# Reading a Designed Interface on Serine Acetyltransferase

The target is serine acetyltransferase from Bacillota, possibly a single domain of it: MRLKDRIDYAKYIQSIDPAASSLLEVLLFYPVISAISSHRKAHRLYNKGYKTLARWISHRSRKKTGIEIHPGAKIGQYLFIDHGMGVVIGETAKIGDYVTIYHGVTLGGTGQQKNCLRHPQVGDNVLIGAGAILLGPISVGNGAKIGAGAVVLEDVKDHSTVVGSPALRTIRQKIKK

The starting binder, a 71-residue minibinder, is: SKVEKYIKKLEIAQMYARENVAWMLKMMKKSGKASKKEIKSVEKMGKQNEKNYNSWLKEAKELLAEEKALQ

Computed backbone of the complex, before any changes:
């Protein structure tokens, strides 16, 4: 990641994080900057077929930042991960632009099939609250808000808010009728 | 059945939540910089997660029993 791109990224984070006191603090101490810079390198190597080297880079980044991003994950611009401890982003996950993810969030898989989408596909301007678990190749629409601790196992419409276990409510309603 | 698939996915989610809490606690203790209060907060989060998932699993299993009774 070029210095100009890191500075622009840090400026964005400063603009949205009320806890940020200075641009230099964000550049030096916010783990998401380091994690995304490492991921860009790992993702490029992964796509070129250097998968072991890519996994090694991602492993080192996880140890440093607490943020686990598989080299295969496709991540857009201006992802903000607040604190980042315990965040896991799986191999076939996609994250759009201007997404915010809090600590302990998992974008996980549900299948063993190779060479297919098996992780969440997250759009733009999505907010994912602390500890939320998203599983499988579900779509999370632009502008969606996922509540803290939510379990998301089905598609989420654009600009909707999801809390708790929404699929359970849907299943209950079908049986009641 | 759809309810059985839901239960399996919920169990997978609970496993991820457990691993997440375990890993956070391991890193906090390894660093030596986390206070007792901070560690206790993460432990409380783990206990709340277990309460939530067990409640959801109980409800899902009750729905499964209702579904079978209608067949």

The structures and binding effects described here are all computed estimates, and only experiments could confirm them.

## Helix 1 beside the glycine loops

Step 1 combined two mutations, Asn20 to Asp in helix 1 and Glu59 to Met in helix 2. Together they were expected to reduce affinity greatly, so the starting design remained the best design so far. Asn20 had packed on the target's Gly86 and Gly104 and hydrogen-bonded to the backbone of Gly86. Glu59 had packed on the target's Leu168 and Arg172 and formed a salt bridge with that arginine. The model did not settle on a placement for the variant, so its new contacts are unknown. Met carries no charge to pair with Arg172, which may have contributed, but the two mutations cannot be separated.

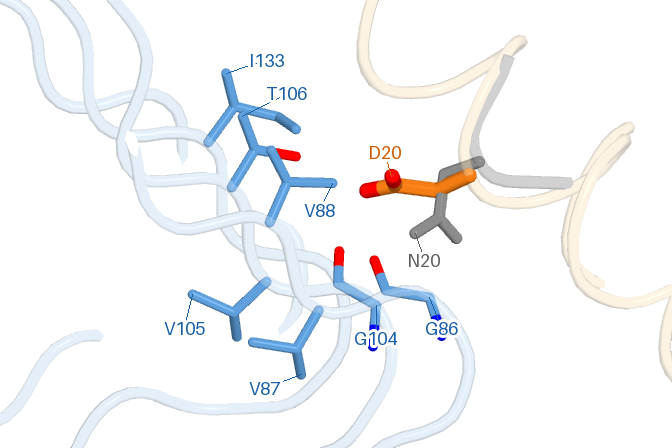
Asn20 to Asp, laid onto the earlier design's pose, with the old side chain in gray, the new one in orange and target residues including Gly86, Gly104 and Thr106 in blue. Here and below, any dashes link polar atoms that lie close in one sampled model; only those that persist from model to model count as bonds in the text.

Step 2 returned to the starting design and paired Asn20 to Val with Met24 to Trp, one helical turn apart. The pair was expected to reduce affinity, and it was not carried forward. Asn20 had the contacts described above, while Met24 packed on the target's Met85 and Gly86. Again no reliable pose emerged. Val cannot make the side-chain hydrogen bond that Asn20 made, a likely handicap, though the share due to Trp24 is unknown.

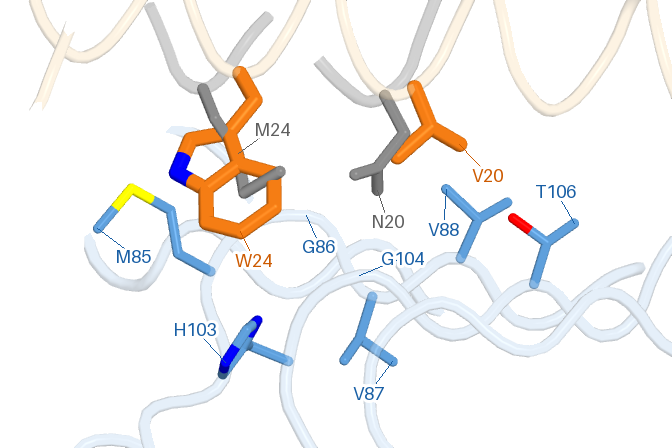
Asn20 to Val and Met24 to Trp, near the target's Met85, Gly86, His103 and Gly104.

## The Tyr6 patch and the facing end of helix 2

Step 3 changed two residues near the start of helix 1: Tyr6 to Arg and Lys9 to Ile. This double mutant, too, was expected to reduce affinity, and the starting design stayed in place. Tyr6 had packed on the target's Leu153, Ala167, Leu168 and Ile171, with a hydrogen bond to Ser165. Lys9 had packed on Leu153. The variant's pose was uncertain. Putting a positive charge among so many greasy target residues is a plausible cause, but the result belongs to the pair.

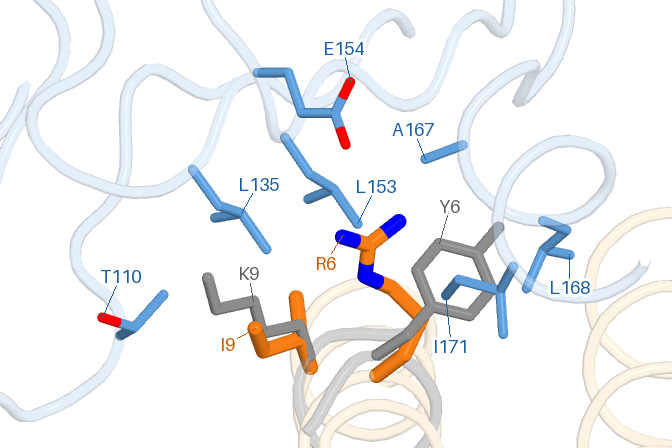
Tyr6 to Arg and Lys9 to Ile, near the target's Leu153, Ala167, Leu168 and Ile171.

Step 4 made one mutation, Leu63 to Ser, in helix 2. Affinity was expected to stay about the same, and the best design so far did not change. Leu63 had packed on the target's Arg172 and Ile175; Ser63 instead hydrogen-bonded to Arg172. That polar contact may have made up for the lost packing. Small shifts appeared elsewhere: Val3 now packed on the target's Ile171 and Ala17 on its Ile133, while Tyr16 lost its contact with Gly108.

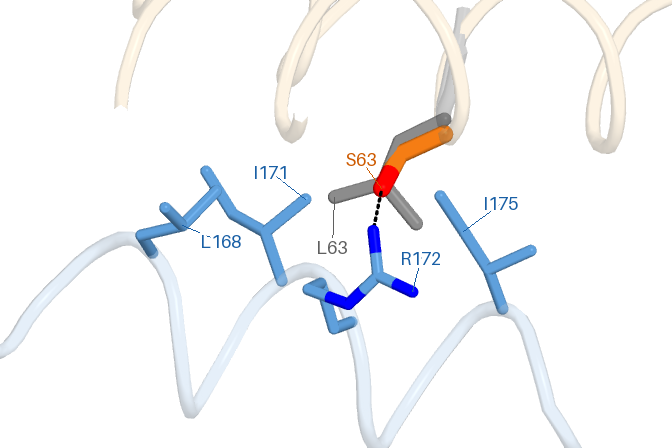
Leu63 to Ser, near the target's Leu168, Ile171, Arg172 and Ile175.

Step 5 joined Ala13 to Gln in helix 1 with Tyr53 to His in helix 2. A large reduction in affinity was expected, and the variant was dropped. Ala13 had packed on the target's Ile133, and Tyr53 on its Val151. No dependable pose was found for the replacements. Both mutations set a more polar side chain against a hydrophobic target residue, which may be the problem, but neither was tested alone.

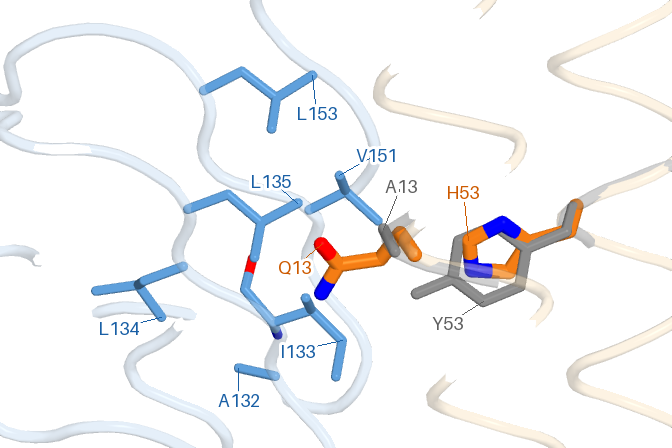
Ala13 to Gln and Tyr53 to His, laid onto the earlier design's pose, near the target's Ile133 and Val151.

Step 6 went back to position 6 with Tyr6 to Ala alone. It was expected to make little difference to affinity, so the starting design was kept. The small Ala6 only grazed Leu153, Leu168 and Ile171 on the target, and the hydrogen bond to Ser165 was gone. Meanwhile the binder's Leu10 began to pack on Leu168, and Asn20 gained a hydrogen bond to the backbone of Gly104. Those gains may have offset the loss. Unlike Arg, Ala brings no charge into this patch.

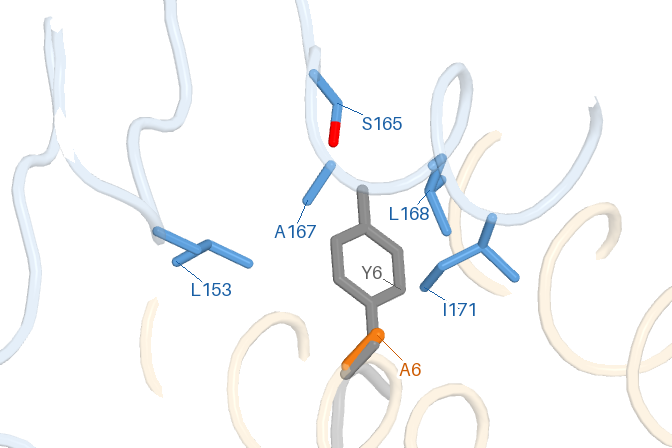
Tyr6 to Ala, near the target's Leu153, Ser165, Ala167, Leu168 and Ile171.

Step 7 shortened an acidic side chain: Glu59 to Asp. The expected affinity was again roughly unchanged, and the mutation was not adopted. Glu59's packing and salt bridge gave way to light contact with the target's Leu168 and Arg172. Asp keeps the negative charge near Arg172, which may be why the weaker contact cost so little. Asn20 also shifted, gaining hydrogen bonds to Thr106 and the backbone of Gly104 while losing its packing on Gly86.

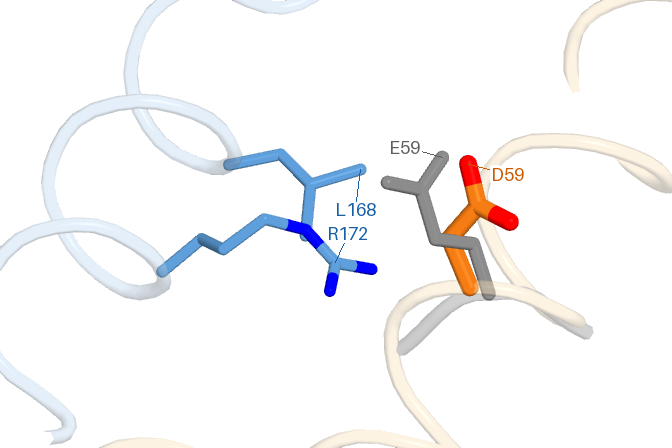
Glu59 to Asp, near the target's Leu168 and Arg172.

## The Met85 end of helix 1

Step 8 replaced an aromatic side chain with a charged one, Trp23 to Arg. It was expected to enhance affinity greatly and became the best design so far. Trp23 had packed on the target's Arg62, Gly66, Met85 and Gly86, whereas Arg23 made only light contact with Gly86 and Val88. Nearby, Met24 gained packing on Gly104. Ala17 also packed on Ile133 and Asn20 hydrogen-bonded to the backbone of Gly104, but both changes had appeared in variants with no expected gain. The contacts therefore do not explain the size of this improvement.

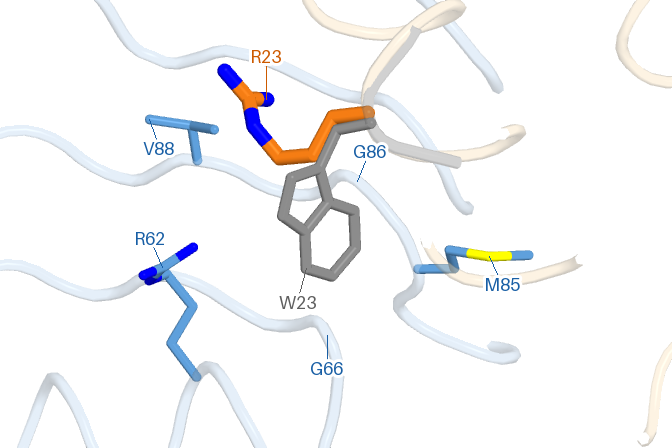
Trp23 to Arg, near the target's Arg62, Gly66, Met85, Gly86 and Val88.

Step 9 built on the Arg23 design with Ala17 to Asp, still in helix 1. This was expected to reduce affinity greatly, and the Arg23 design was retained. Ala17 had packed on the target's Ile133; Asp17 hardly touched it, and Met24 lost its contact with Gly104. A negative charge facing a hydrophobic isoleucine is a likely reason.

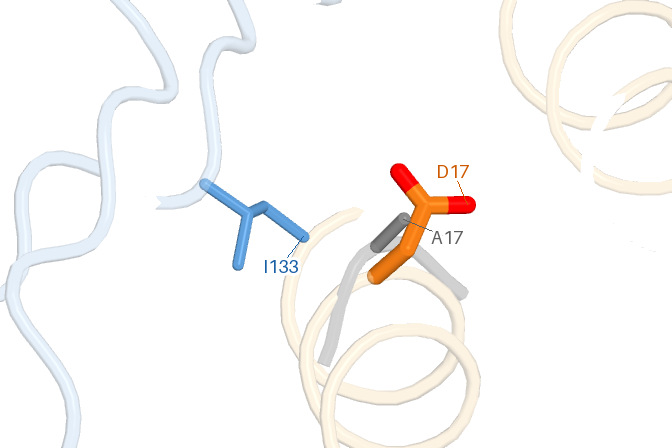
Ala17 to Asp, near the target's Ile133.

Step 10 tested Met24 to Trp by itself, now beside Arg23. A large drop in affinity was expected, and the mutation was rejected. Met24 had packed on the target's Met85, Gly86 and Gly104, while Trp24 packed on Met85 and His103. Arg23 even gained a salt bridge with the target's Glu68, but the binder's Leu10 lost Val151 and its Met28 lost Met85. The bulk of Trp may have disturbed the neighboring packing. More contacts at one spot do not guarantee a better interface.

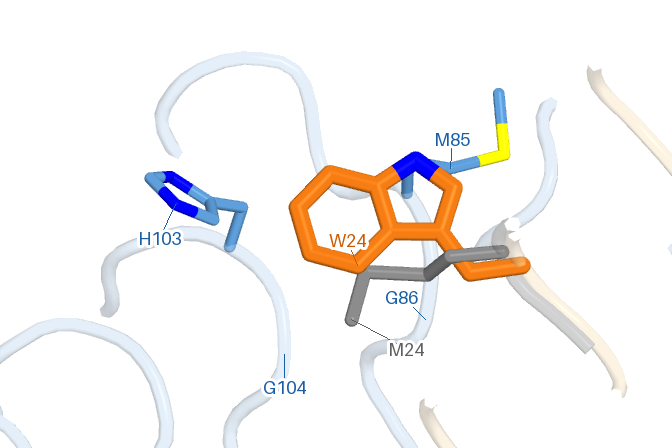
Met24 to Trp, near the target's Met85, Gly86, His103 and Gly104.

Step 11 moved one turn along the helix with Met27 to Tyr. It was expected to leave affinity about where it was, and the Arg23 design stayed the best design so far. Met27 had packed on the target's Gly66 and Met85. Tyr27 kept both contacts, added Thr65 and hydrogen-bonded to the backbone of Lys64. Both side chains can cover Met85, which may be why the exchange was nearly even.

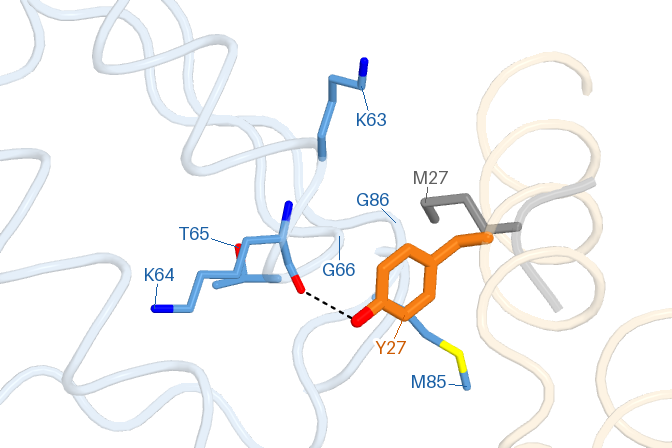
Met27 to Tyr, near the target's Lys64, Thr65, Gly66 and Met85.

## Helix 2 and the start of helix 1

Step 12 brought together Val3 to Ile in helix 1 and Asn49 to Phe in helix 2. The pair was expected to enhance affinity, and both mutations were carried forward. Val3 had made only slight contact with the target's Ile171 and Ile175; Ile3 packed on both. Asn49 had no steady partner, whereas Phe49 packed on Gly131 and Gly149. The added hydrophobic surface is a reasonable explanation, though the gain cannot be divided between the two.

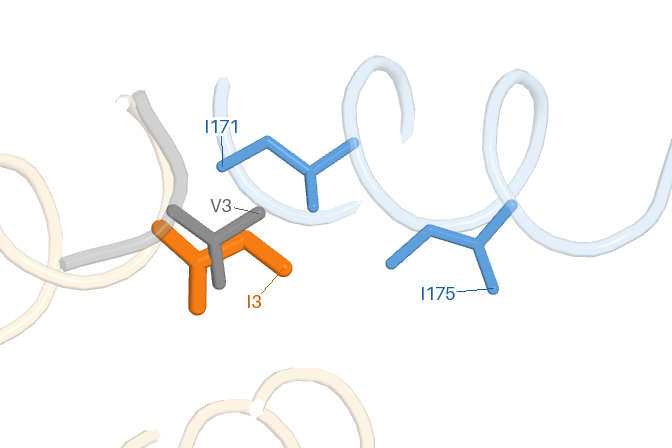
Val3 to Ile, near the target's Ile171 and Ile175.

Step 13 tried Ser41 to Ala in helix 2. No real change in affinity was expected, so the design from step 12 was kept. Neither Ser41 nor Ala41 had a steady contact with the target, which fits the flat result.

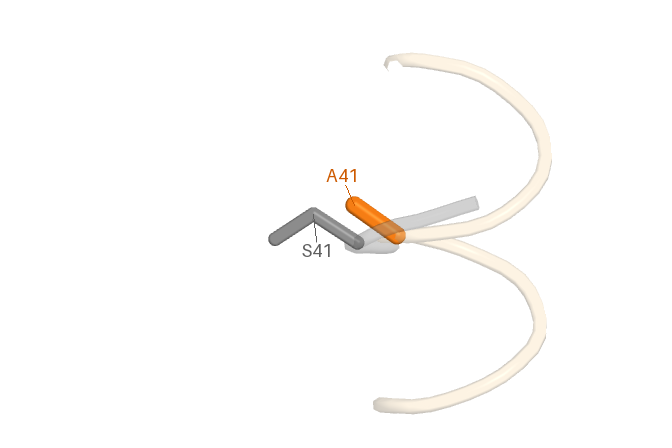
Ser41 to Ala, with no target residue close enough to be drawn.

Step 14 changed Leu57 to Phe, also in helix 2. This mutation was expected to enhance affinity, and the variant became the best design so far. Yet neither Leu57 nor Phe57 made a steady contact with the target. The contacts offer no explanation; an effect within the binder itself is possible, but nothing here shows it.

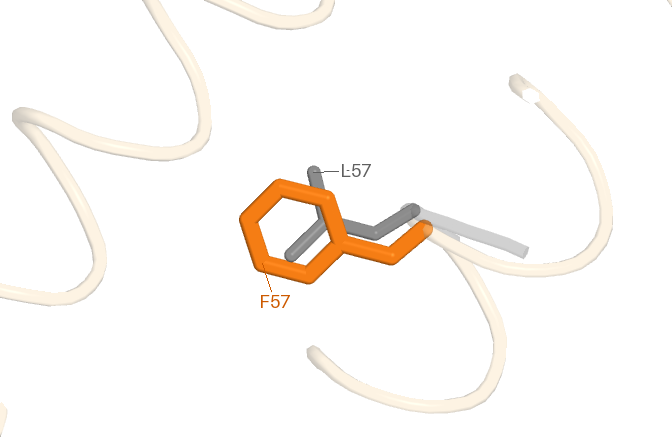
Leu57 to Phe, with no target residue close enough to be drawn.

## Helix 1 revisited

Step 15 mutated Lys9 to His. Affinity was expected to hold steady, and the mutation was left out. Lys9 had packed on the target's Leu153; His9 kept that contact and added Thr110. The extra contact brought no expected benefit, so this position seems tolerant of either side chain.

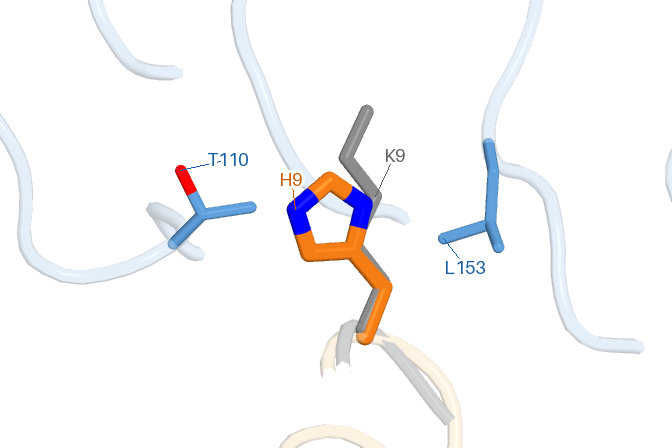
Lys9 to His, near the target's Thr110 and Leu153.

Step 16 trimmed two aromatic residues at once, Tyr6 to Ala and Phe49 to Leu. The combination was expected to reduce affinity, and both aromatics were kept. Ala6 lost most of Tyr6's packing and its hydrogen bond to Ser165, while Leu49 only skimmed the target's Gly131 and Gly149. Less contact at both sites is a plausible reason. Tyr6 to Ala had looked neutral in the starting design, but the background had since changed, so Phe49 cannot be given sole responsibility.

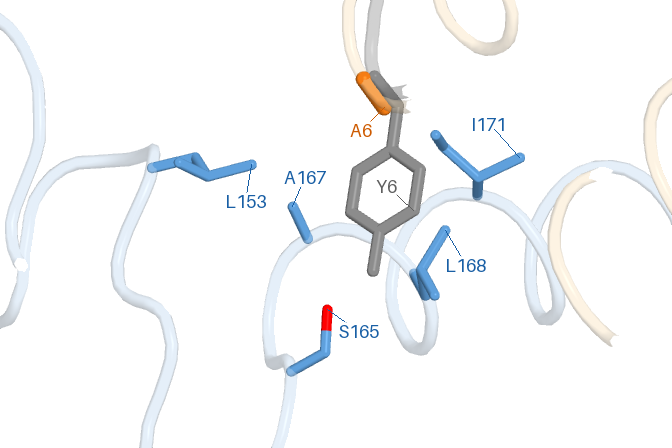
Tyr6 to Ala, near the target's Leu153, Ser165, Ala167, Leu168 and Ile171.

Step 17 examined position 20 alone, with Asn20 to Ile. It was expected to reduce affinity greatly, and Asn20 was retained. Asn20 had packed on the target's Gly86 and Gly104, hydrogen-bonded to the backbone of both, and hydrogen-bonded to Thr106. Ile20 kept the packing but lost all the hydrogen bonds, because its side chain cannot form them. Contacts with the target's Ile133 and Ile175 elsewhere in the binder also disappeared.

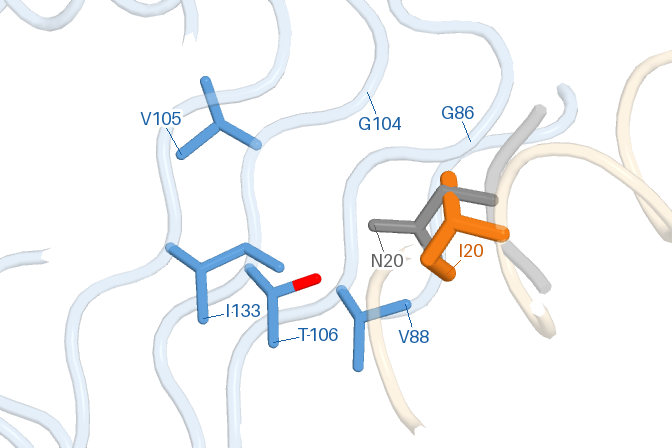
Asn20 to Ile, near the target's Gly86, Gly104, Thr106 and Ile133.

## The finished interface

The best design overall was the one from step 14. It carries Val3 to Ile, Trp23 to Arg, Asn49 to Phe and Leu57 to Phe, and is expected to enhance affinity greatly over the start: SKIEKYIKKLEIAQMYARENVARMLKMMKKSGKASKKEIKSVEKMGKQFEKNYNSWFKEAKELLAEEKALQ

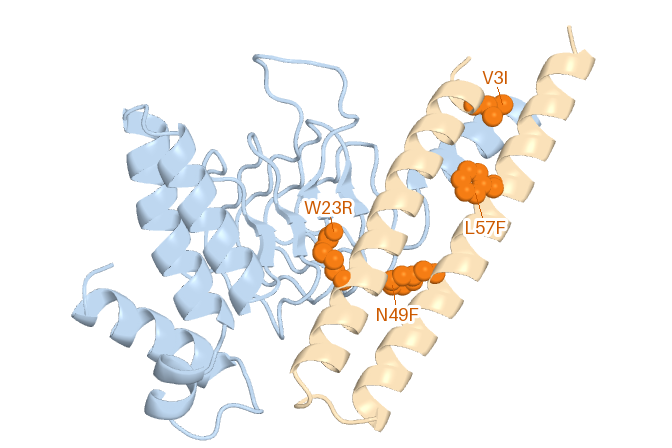
The whole final complex, with the target in pale blue, the binder in pale orange and the side chains that differ from the start as orange spheres.

## What this target wants from a binder

The predictions favor a helix 1 whose hydrophobic side chains lie along the target's Ile133, Leu135, Val151, Leu153, Leu168 and Ile171. Position 17 calls for a small, uncharged residue such as Ala against Ile133; Asp there looked very costly. Position 13 also sits by Ile133, and Ala is the safer choice, though Gln was tested only alongside another mutation.

Asn at position 20 has the clearest polar role, joining packing with hydrogen bonds around the target's Gly86, Gly104 and Thr106. Ile alone was strongly disfavored, and Asp and Val fared badly in pairs. Beside it, Met suits position 24 better than Trp, while position 27 accepts Met or Tyr. Arg is strongly favored over Trp at position 23, for reasons the contacts leave open.

At the ends of the helices, the pair of Ile3 and Phe49 is favored, without showing which matters more. Tyr6 is worth keeping, although Ala was tolerated in the starting design; Arg there is a risk. An acidic residue at position 59 suits the target's Arg172, with Glu or Asp predicted to serve about equally well. Positions 9 and 63 look forgiving. Phe57 helps in the predictions without touching the target, a reminder that contacts tell only part of the story.